The target, a winged helix DNA-binding protein from Actinomycetes: MTGVPQLDPVIHAQARLRVTATLATLCEGDRITFPRLQELLDMTAGNLSTHLRKLEEAGYVVITKAHERRTPVTYAELTRAGRRAFEDYTAALRSLLAPDAATGDPVGTDGLGADRDAAENGTRR

The starting binder, a nanobody (VHH): QLQLVESGGGLVQAGGSMRLSCAASRNIDIPLVGWHRQAPGKQRELVAQILVLSTEYKDSVKGRFTISRDNTKNTVYLQMNSLKVEDTAVYYCAALDFEGLKLYWGQGTQVTVSS

Predicted complex (target, then binder):
């Protein structure tokens, strides 16, 4: 893969990114029920279950099956590794805007090439 | 191929408000979308962006500008309040294509703030 930085392929999927980001809004140590998470994400149960399993396989999420008043309840929680991986993912996204975002040279600006040249007037070292 | 078209720019009196729209040709449920601007003779600069679930603003516009998106319309908005002459620029919408990790740009919309 030639992309630098490389985005974590487990997190870099629209559904899993949304799941991971939502779990990251919780305080460390907090967990959320599956139905509540499903409601927040507006996902089908099957879709959410599939993505949670992939996150669990990567070590990013812990799924806990428990009982509340004799009713089965499933909880999801972002692990410390998952939180760190999400933080690394967002840092990687910012770097794709380039640390040189102040220079105004984003990828895919073919129609704005002249702007790029104007921004580089004194930095030809 | 992602196409972005800005609209809503024009002439506005200082202290006034204006809302820019950026219509995307397809789903804009992407981790990075935002607004940049370029004043005459200056470098293009980030104004506001949505990074996954969070919003980020250039310090000079914080509290005056609000970025938002409506995924049902594939549209990103920039609400600009308390406009100043220094806000005069061409405003560009930008979005990161989720699949290819390419940053796409609109053609820009002129905002002119008169005293």
């Amino acid at each position: 893969m030639t992309g630098v930085p490389q985005l974590d392929p487990v997190i870099h999927a629209q559904a899993r990114l949304r799941v991971t980001a939502t779990l990251a809004t919780l305080c460390e140590g907090d967990r959320i029920t599956f139905p509540r998470l499903q409601e927040l994400l507006d996902m089908t149960a099957g879709n959410l279950s599939t993505h949670l399993r992939k996150l669990e396989e990567a070590g990013y999420v812990v799924i806990t099956k428990a009982h509340e008043r004799r009713t089965p309840v499933t909880y999801a929680e972002l692990t410390r590794a998952g939180r760190r991986a999400f933080e690394d993912y967002t840092a990687a996204l910012r770097s794709l805007l380039a640390p040189d975002a102040a220079t105004g040279d984003p990828v895919g600006t073919d129609g704005l090439g002249a702007d790029r040249d104007a921004a580089e007037n004194g930095t030809r070292r | 191929q992602l196409q972005l078209v800005e609209s809503g720019g024009g002439l506005v009196q200082a202290g006034g408000s204006m809302r820019l729209s950026c219509a995307a040709s397809r789903n804009i449920d992407i981790p990075l979308v935002g607004w940049h601007r370029q004043a005459p003779g200056k470098q293009r600069e980030l104004v506001a962006q949505i990074l996954v679930l969070s919003t980020e603003y250039k310090d000079s516009v914080k509290g005056r500008f609000t970025i938002s998106r409506d995924n049902t319309k594939n549209t990103v908005y920039l609400q600009m309040n308390s406009l100043k002459v220094e806000d005069t620029a061409v405003y560009y919408c930008a979005a990161l294509d989720f699949e290819g990790l390419k940053l796409y740009w609109g053609q820009g919309t002129q905002v002119t703030v008169s005293s």

The site is mostly helical, running from target Q14 to T25 and from F86 to L97, with loop residues such as H12 and A13 alongside. In the starting design, binder F98 in CDR3 lies against target H12, A13, Q14 and L17, while binder P31, L32, L51, V52, L53 and L103 cover a largely hydrophobic surface. Binder D29 and E56 form salt bridges with target R18 and R94, respectively.

Numbering is sequential along each chain and follows no antibody scheme, and all mutations are in the binder. The structures and outcomes are computed predictions, and none has been confirmed by experiment.

## Variant 1: position 101

With L to S at position 101 in CDR3, predicted affinity rises. The leucine rests against target L7 and L96, whereas the serine only grazes target V4 in a shifted pose. Losing hydrophobic contacts does not explain a gain, though a smaller residue may let the loop settle better. S101 is carried forward.

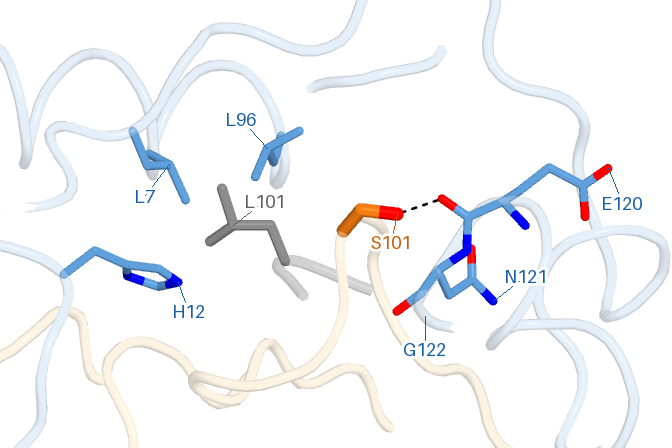
L to S at position 101, with the old side chain gray, the new one orange, and target residues including L7, H12 and L96 blue. These views use one predicted model apiece and draw its polar contacts as dashes; only those that persist from model to model count as bonds in the text.

## Variant 2: position 97

D to E at position 97 in CDR3 is predicted to diminish binding. Both acids make only marginal contact with target H12, so the contacts leave the loss unexplained. The extra methylene may disturb the loop.

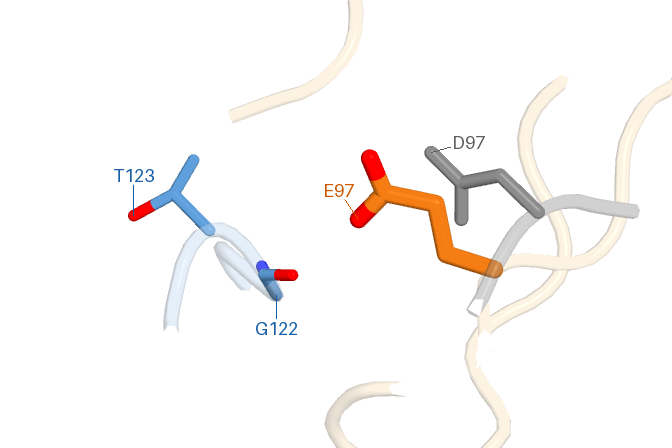
D to E at position 97, with target G122 and T123.

## Variant 3: position 53

L to Y at position 53 in CDR2 leaves predicted affinity about level. The tyrosine keeps the contact with target A21 and adds R18, but the binder adopts a different pose, with no net benefit. L53 stays.

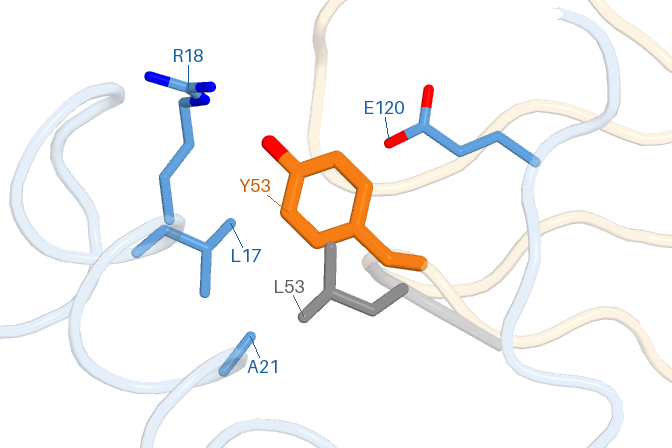
L to Y at position 53, with target L17, R18 and A21.

## Variant 4: position 56

E to P at position 56 in CDR2 makes little difference to predicted binding. The salt bridge to target R94 disappears, and proline finds no stable partner. Meanwhile binder L53 picks up target T25 and F86, which may compensate. E56 is retained.

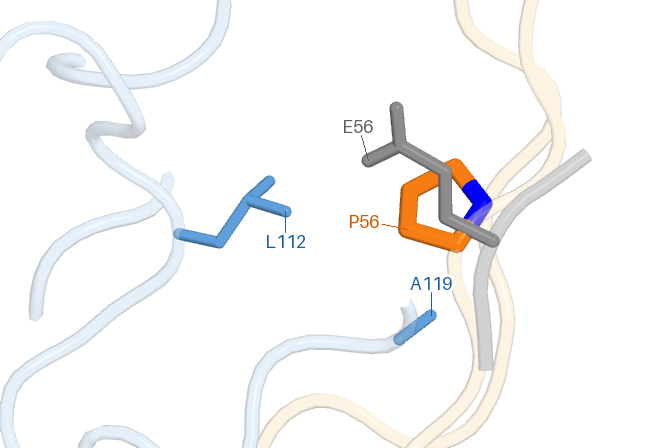
E to P at position 56, with target L112 and A119.

## Variant 5: position 29

D to H at position 29 in CDR1 gives a predicted loss. A backbone hydrogen bond to target Q14 gives way to simple packing against that residue, and binder P31 loses target L17. The ring may be too bulky for CDR1 to sit as it does with aspartate.

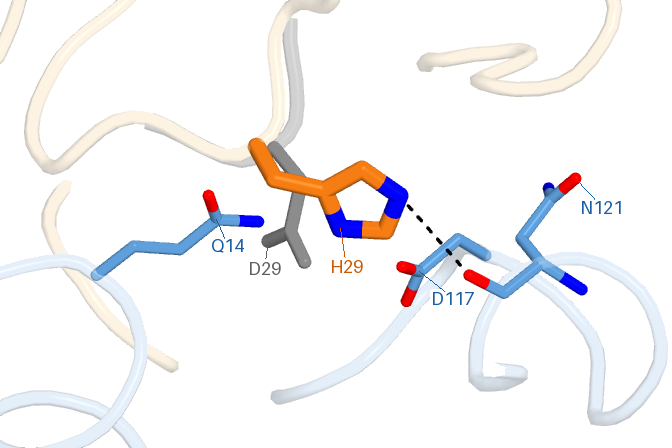
D to H at position 29, with target Q14, D117 and N121.

## Variant 6: positions 101 and 102

When S to L at position 101 is combined with K to P at position 102, predicted affinity falls. Binder S101 brushes target V4, and K102 brushes target G111 and L112, but neither replacement holds a contact. The result agrees with the earlier preference for serine over leucine, although the proline's share cannot be separated out.

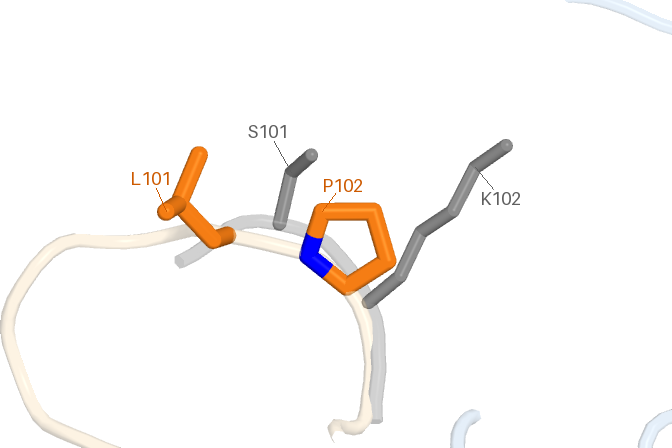
S to L at position 101 and K to P at position 102, with no target residue near enough to draw.

## Variant 7: position 29

D to Y at position 29 is predicted to diminish binding. The tyrosine leans on target R18 and binder P31 gains target Y89, but the backbone hydrogen bond to target Q14 is gone. As with histidine, a ring seems a poor fit here.

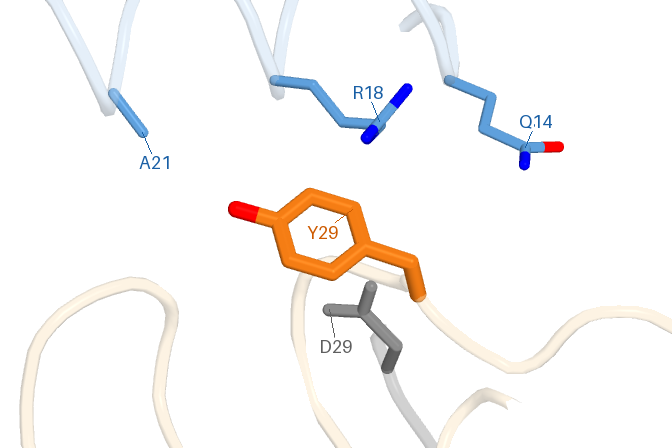
D to Y at position 29, with target Q14, R18 and A21.

## Variant 8: position 100

G to S at position 100 in CDR3 brings a predicted loss. Neither residue has a lasting target contact. As the pose shifts, binder S101 gains a hydrogen bond to target H12, while binder V52 loses target F86. Glycine allows backbone angles that other residues disfavor, and the loop may rely on that.

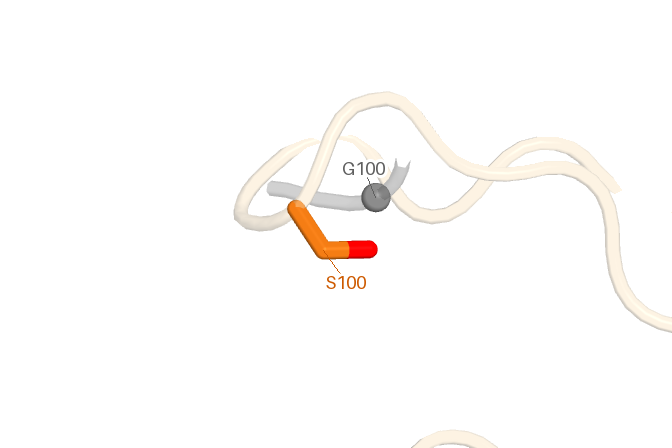
G to S at position 100, with no target residue within drawing range.

## Variant 9: position 100

With G to E at position 100, predicted affinity falls as well. Glutamate finds no stable partner on the target, and the binder docks differently. Losses with two unlike side chains suggest that the glycine matters for loop shape.

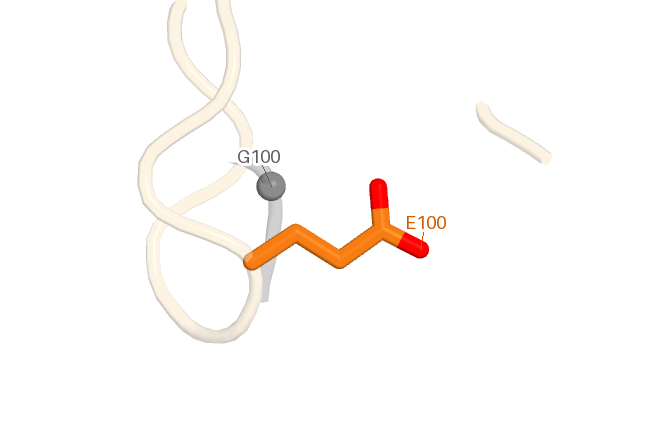
G to E at position 100, with no target residue close enough to show.

## Variant 10: position 101

S to G at position 101 leaves predicted binding essentially unchanged. Glycine, like serine, only skims target V4. This suggests that serine's advantage over leucine comes from its small size more than its hydroxyl. S101 stays.

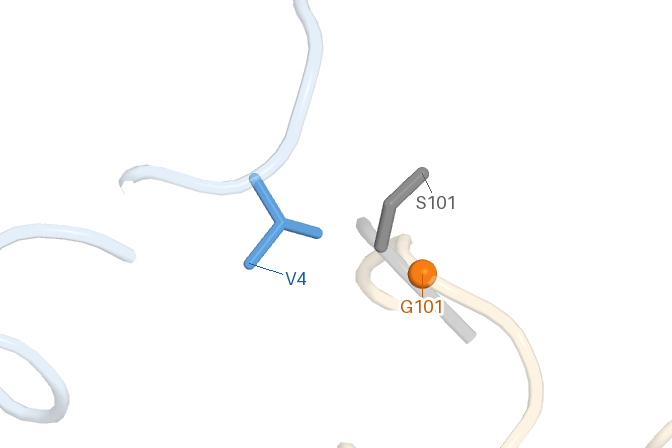
S to G at position 101, with target V4.

## Variant 11: positions 30 and 52

Together, I to A at position 30 in CDR1 and V to P at position 52 in CDR2 are predicted to boost binding. Position 30 has no persistent target contact before or after. The proline keeps valine's contacts with target L17 and F86 and adds L93. Binder L53 gains target T25 and F86, and binder D29 gains packing against target Q14, though binder P31 loses target L17.

A compact, rigid ring plausibly suits this hydrophobic patch, but neither mutation is tested alone, so the credit belongs to the pair. Both join S101 in the best design so far.

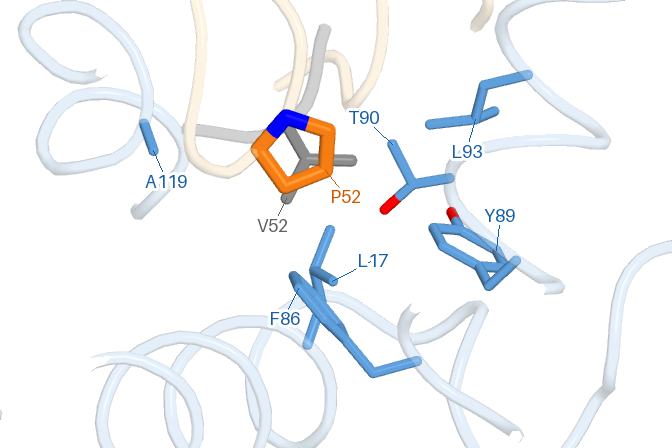
V to P at position 52, with target residues including L17, F86 and L93.

## Variant 12: position 53

L to D at position 53 produces a predicted loss. Leucine sits against target A21, T25 and F86, while aspartate keeps only F86 and adds T90. Binder W105 also loses target V107. Placing a charge against this largely nonpolar patch probably carries a desolvation cost.

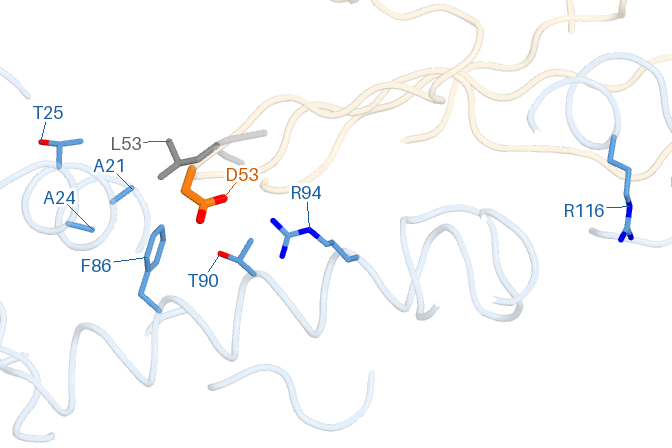
L to D at position 53, with target residues including A21, T25, F86 and T90.

## Variant 13: position 29

After D to G at position 29, predicted affinity holds roughly steady. Aspartate hydrogen bonds to target Q14 and packs against it, whereas glycine hardly reaches it. Those contacts therefore look dispensable in this background, and the histidine and tyrosine losses more likely reflect bulk. D29 is kept.

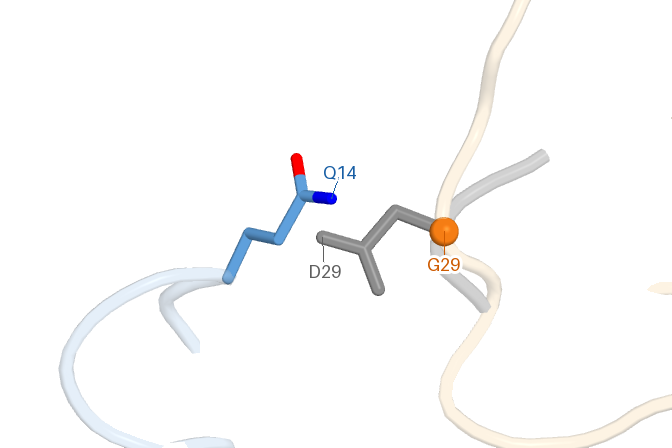
D to G at position 29, with target Q14.

## Variant 14: positions 27 and 54

N to Q at position 27 in CDR1, paired with S to E at position 54 in CDR2, is about neutral for predicted binding. Neither amide at position 27 engages the target. The glutamate turns a faint contact with target R94 into a salt bridge, but such bridges often return little when exposed to water. Neither mutation is kept.

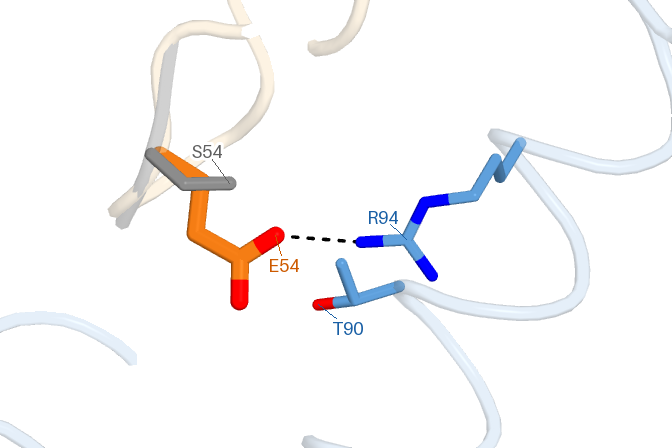
S to E at position 54, with target T90 and R94.

## Variant 15: position 53

L to F at position 53 causes a large predicted loss. Phenylalanine keeps target F86 but gives up A21 and T25, and binder W105 loses target V107. A flat ring may not fit where branched leucine does. Tyrosine is tolerated in variant 3, but in a different pose and without the mutations at positions 30 and 52, so the restriction may depend on context.

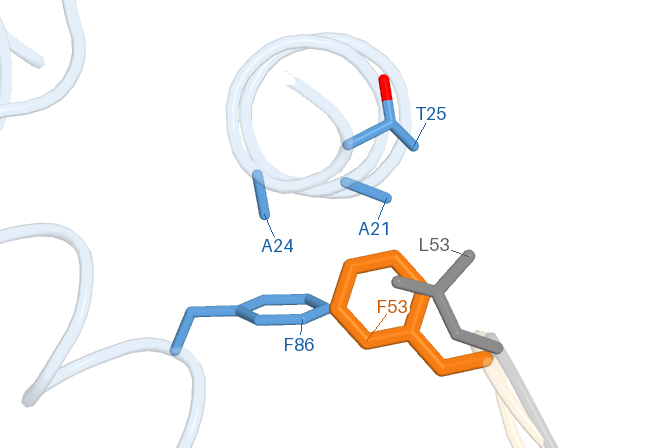
L to F at position 53, with target A21, A24, T25 and F86.

## Variant 16: position 28

I to P at position 28 in CDR1 leaves predicted affinity about where it is. Neither residue holds on to the target, and binder D29 stops packing against target Q14 at no evident cost. The proline is not adopted.

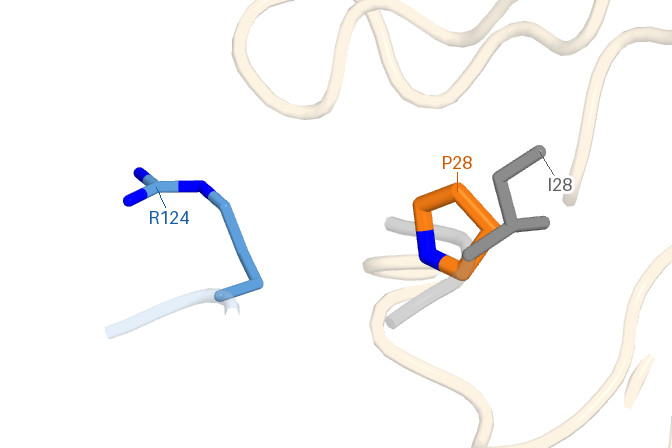
I to P at position 28, with target R124.

## Variant 17: position 28

I to S at position 28 yields a predicted gain. Serine has no stable target contact either, so the effect appears indirect. In the shifted pose, binder framework residue L46 gains target L97, while binder W105 leaves target V107. A small polar residue may suit this part of CDR1 better than isoleucine or proline. S28 joins the best design so far.

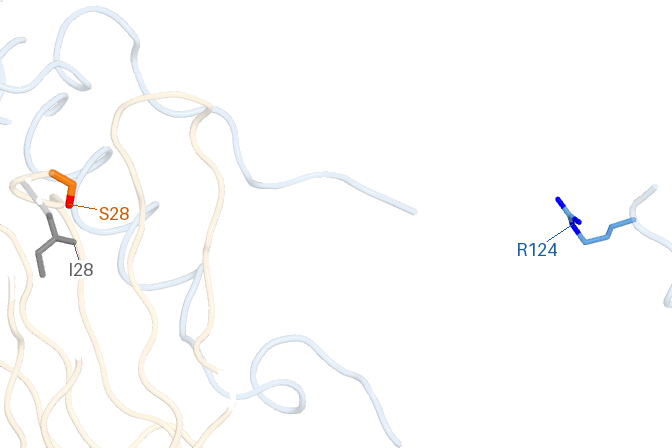
I to S at position 28, with target R124.

## Variant 18: position 103

With L to Y at position 103 in CDR3, predicted affinity falls. Both side chains lie against target L97. Elsewhere, binder L32 loses target L96 and the binder's own L96 loses target H12, although binder P31 gains target L93. The larger ring may push neighboring contacts apart.

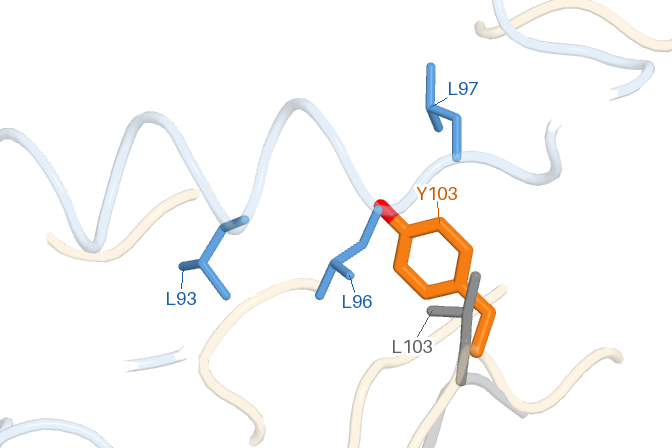
L to Y at position 103, with target L93, L96 and L97.

## Variant 19: position 98

F to S at position 98 is predicted to diminish binding. Phenylalanine spans target H12, A13, Q14 and L17 and makes a backbone hydrogen bond to H12, while serine merely grazes H12. Binder L46 also loses target L97. Binder P31 gains target L17 and L93, and binder G100 gains a backbone hydrogen bond to target H12, but these apparently cannot replace the aromatic packing.

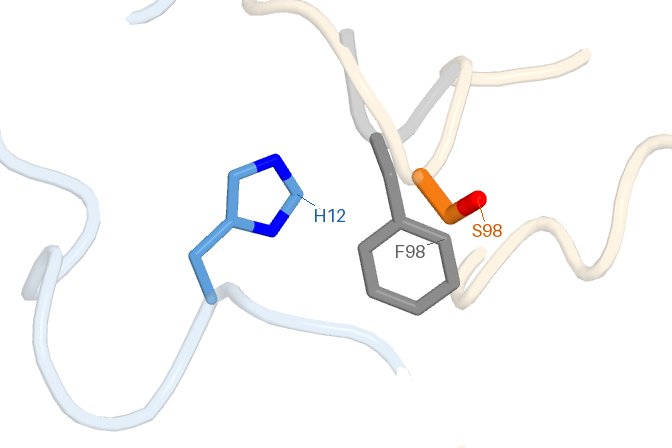
F to S at position 98, with target H12.

## The overall best design

Variant 17 ranks best, with a large predicted gain over the start. It carries I to S at position 28, I to A at position 30, V to P at position 52 and L to S at position 101, and its interface is modelled with confidence.

Its sequence: QLQLVESGGGLVQAGGSMRLSCAASRNSDAPLVGWHRQAPGKQRELVAQILPLSTEYKDSVKGRFTISRDNTKNTVYLQMNSLKVEDTAVYYCAALDFEGSKLYWGQGTQVTVSS

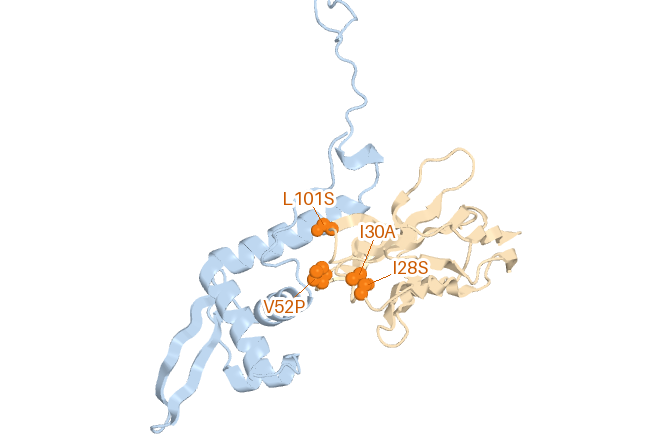
The final complex, with the target pale blue, the binder pale orange, and side chains that differ from the start as orange spheres.

## What this target wants from a binder

The predictions favor closely fitted hydrophobic side chains. Binder F98 supplies an aromatic ring for the surface around target H12 and L17, binder P52 fits against target L17, F86 and L93, and binder L53 offers a branched aliphatic group to target A21, T25 and F86. Binder L32, L103 and framework residues H36, L46 and W105 surround target L97, while binder L51 covers target T90, L93 and R94. Of those six binder positions, only 103 is varied, and leucine does better there than tyrosine.

Polar contacts seem more negotiable. Binder D29 pairs with target Q14 and binder E56 with target R94, yet each has a replacement that leaves predicted affinity about level. In the supporting loops, the predictions favor small residues: serine at binder position 28, glycine at 100, and serine or glycine at 101.

They argue against bulky rings at binder positions 29 and 103, aspartate or phenylalanine at 53, a longer acid at 97, a small polar residue at 98, an added side chain at 100, and leucine at 101.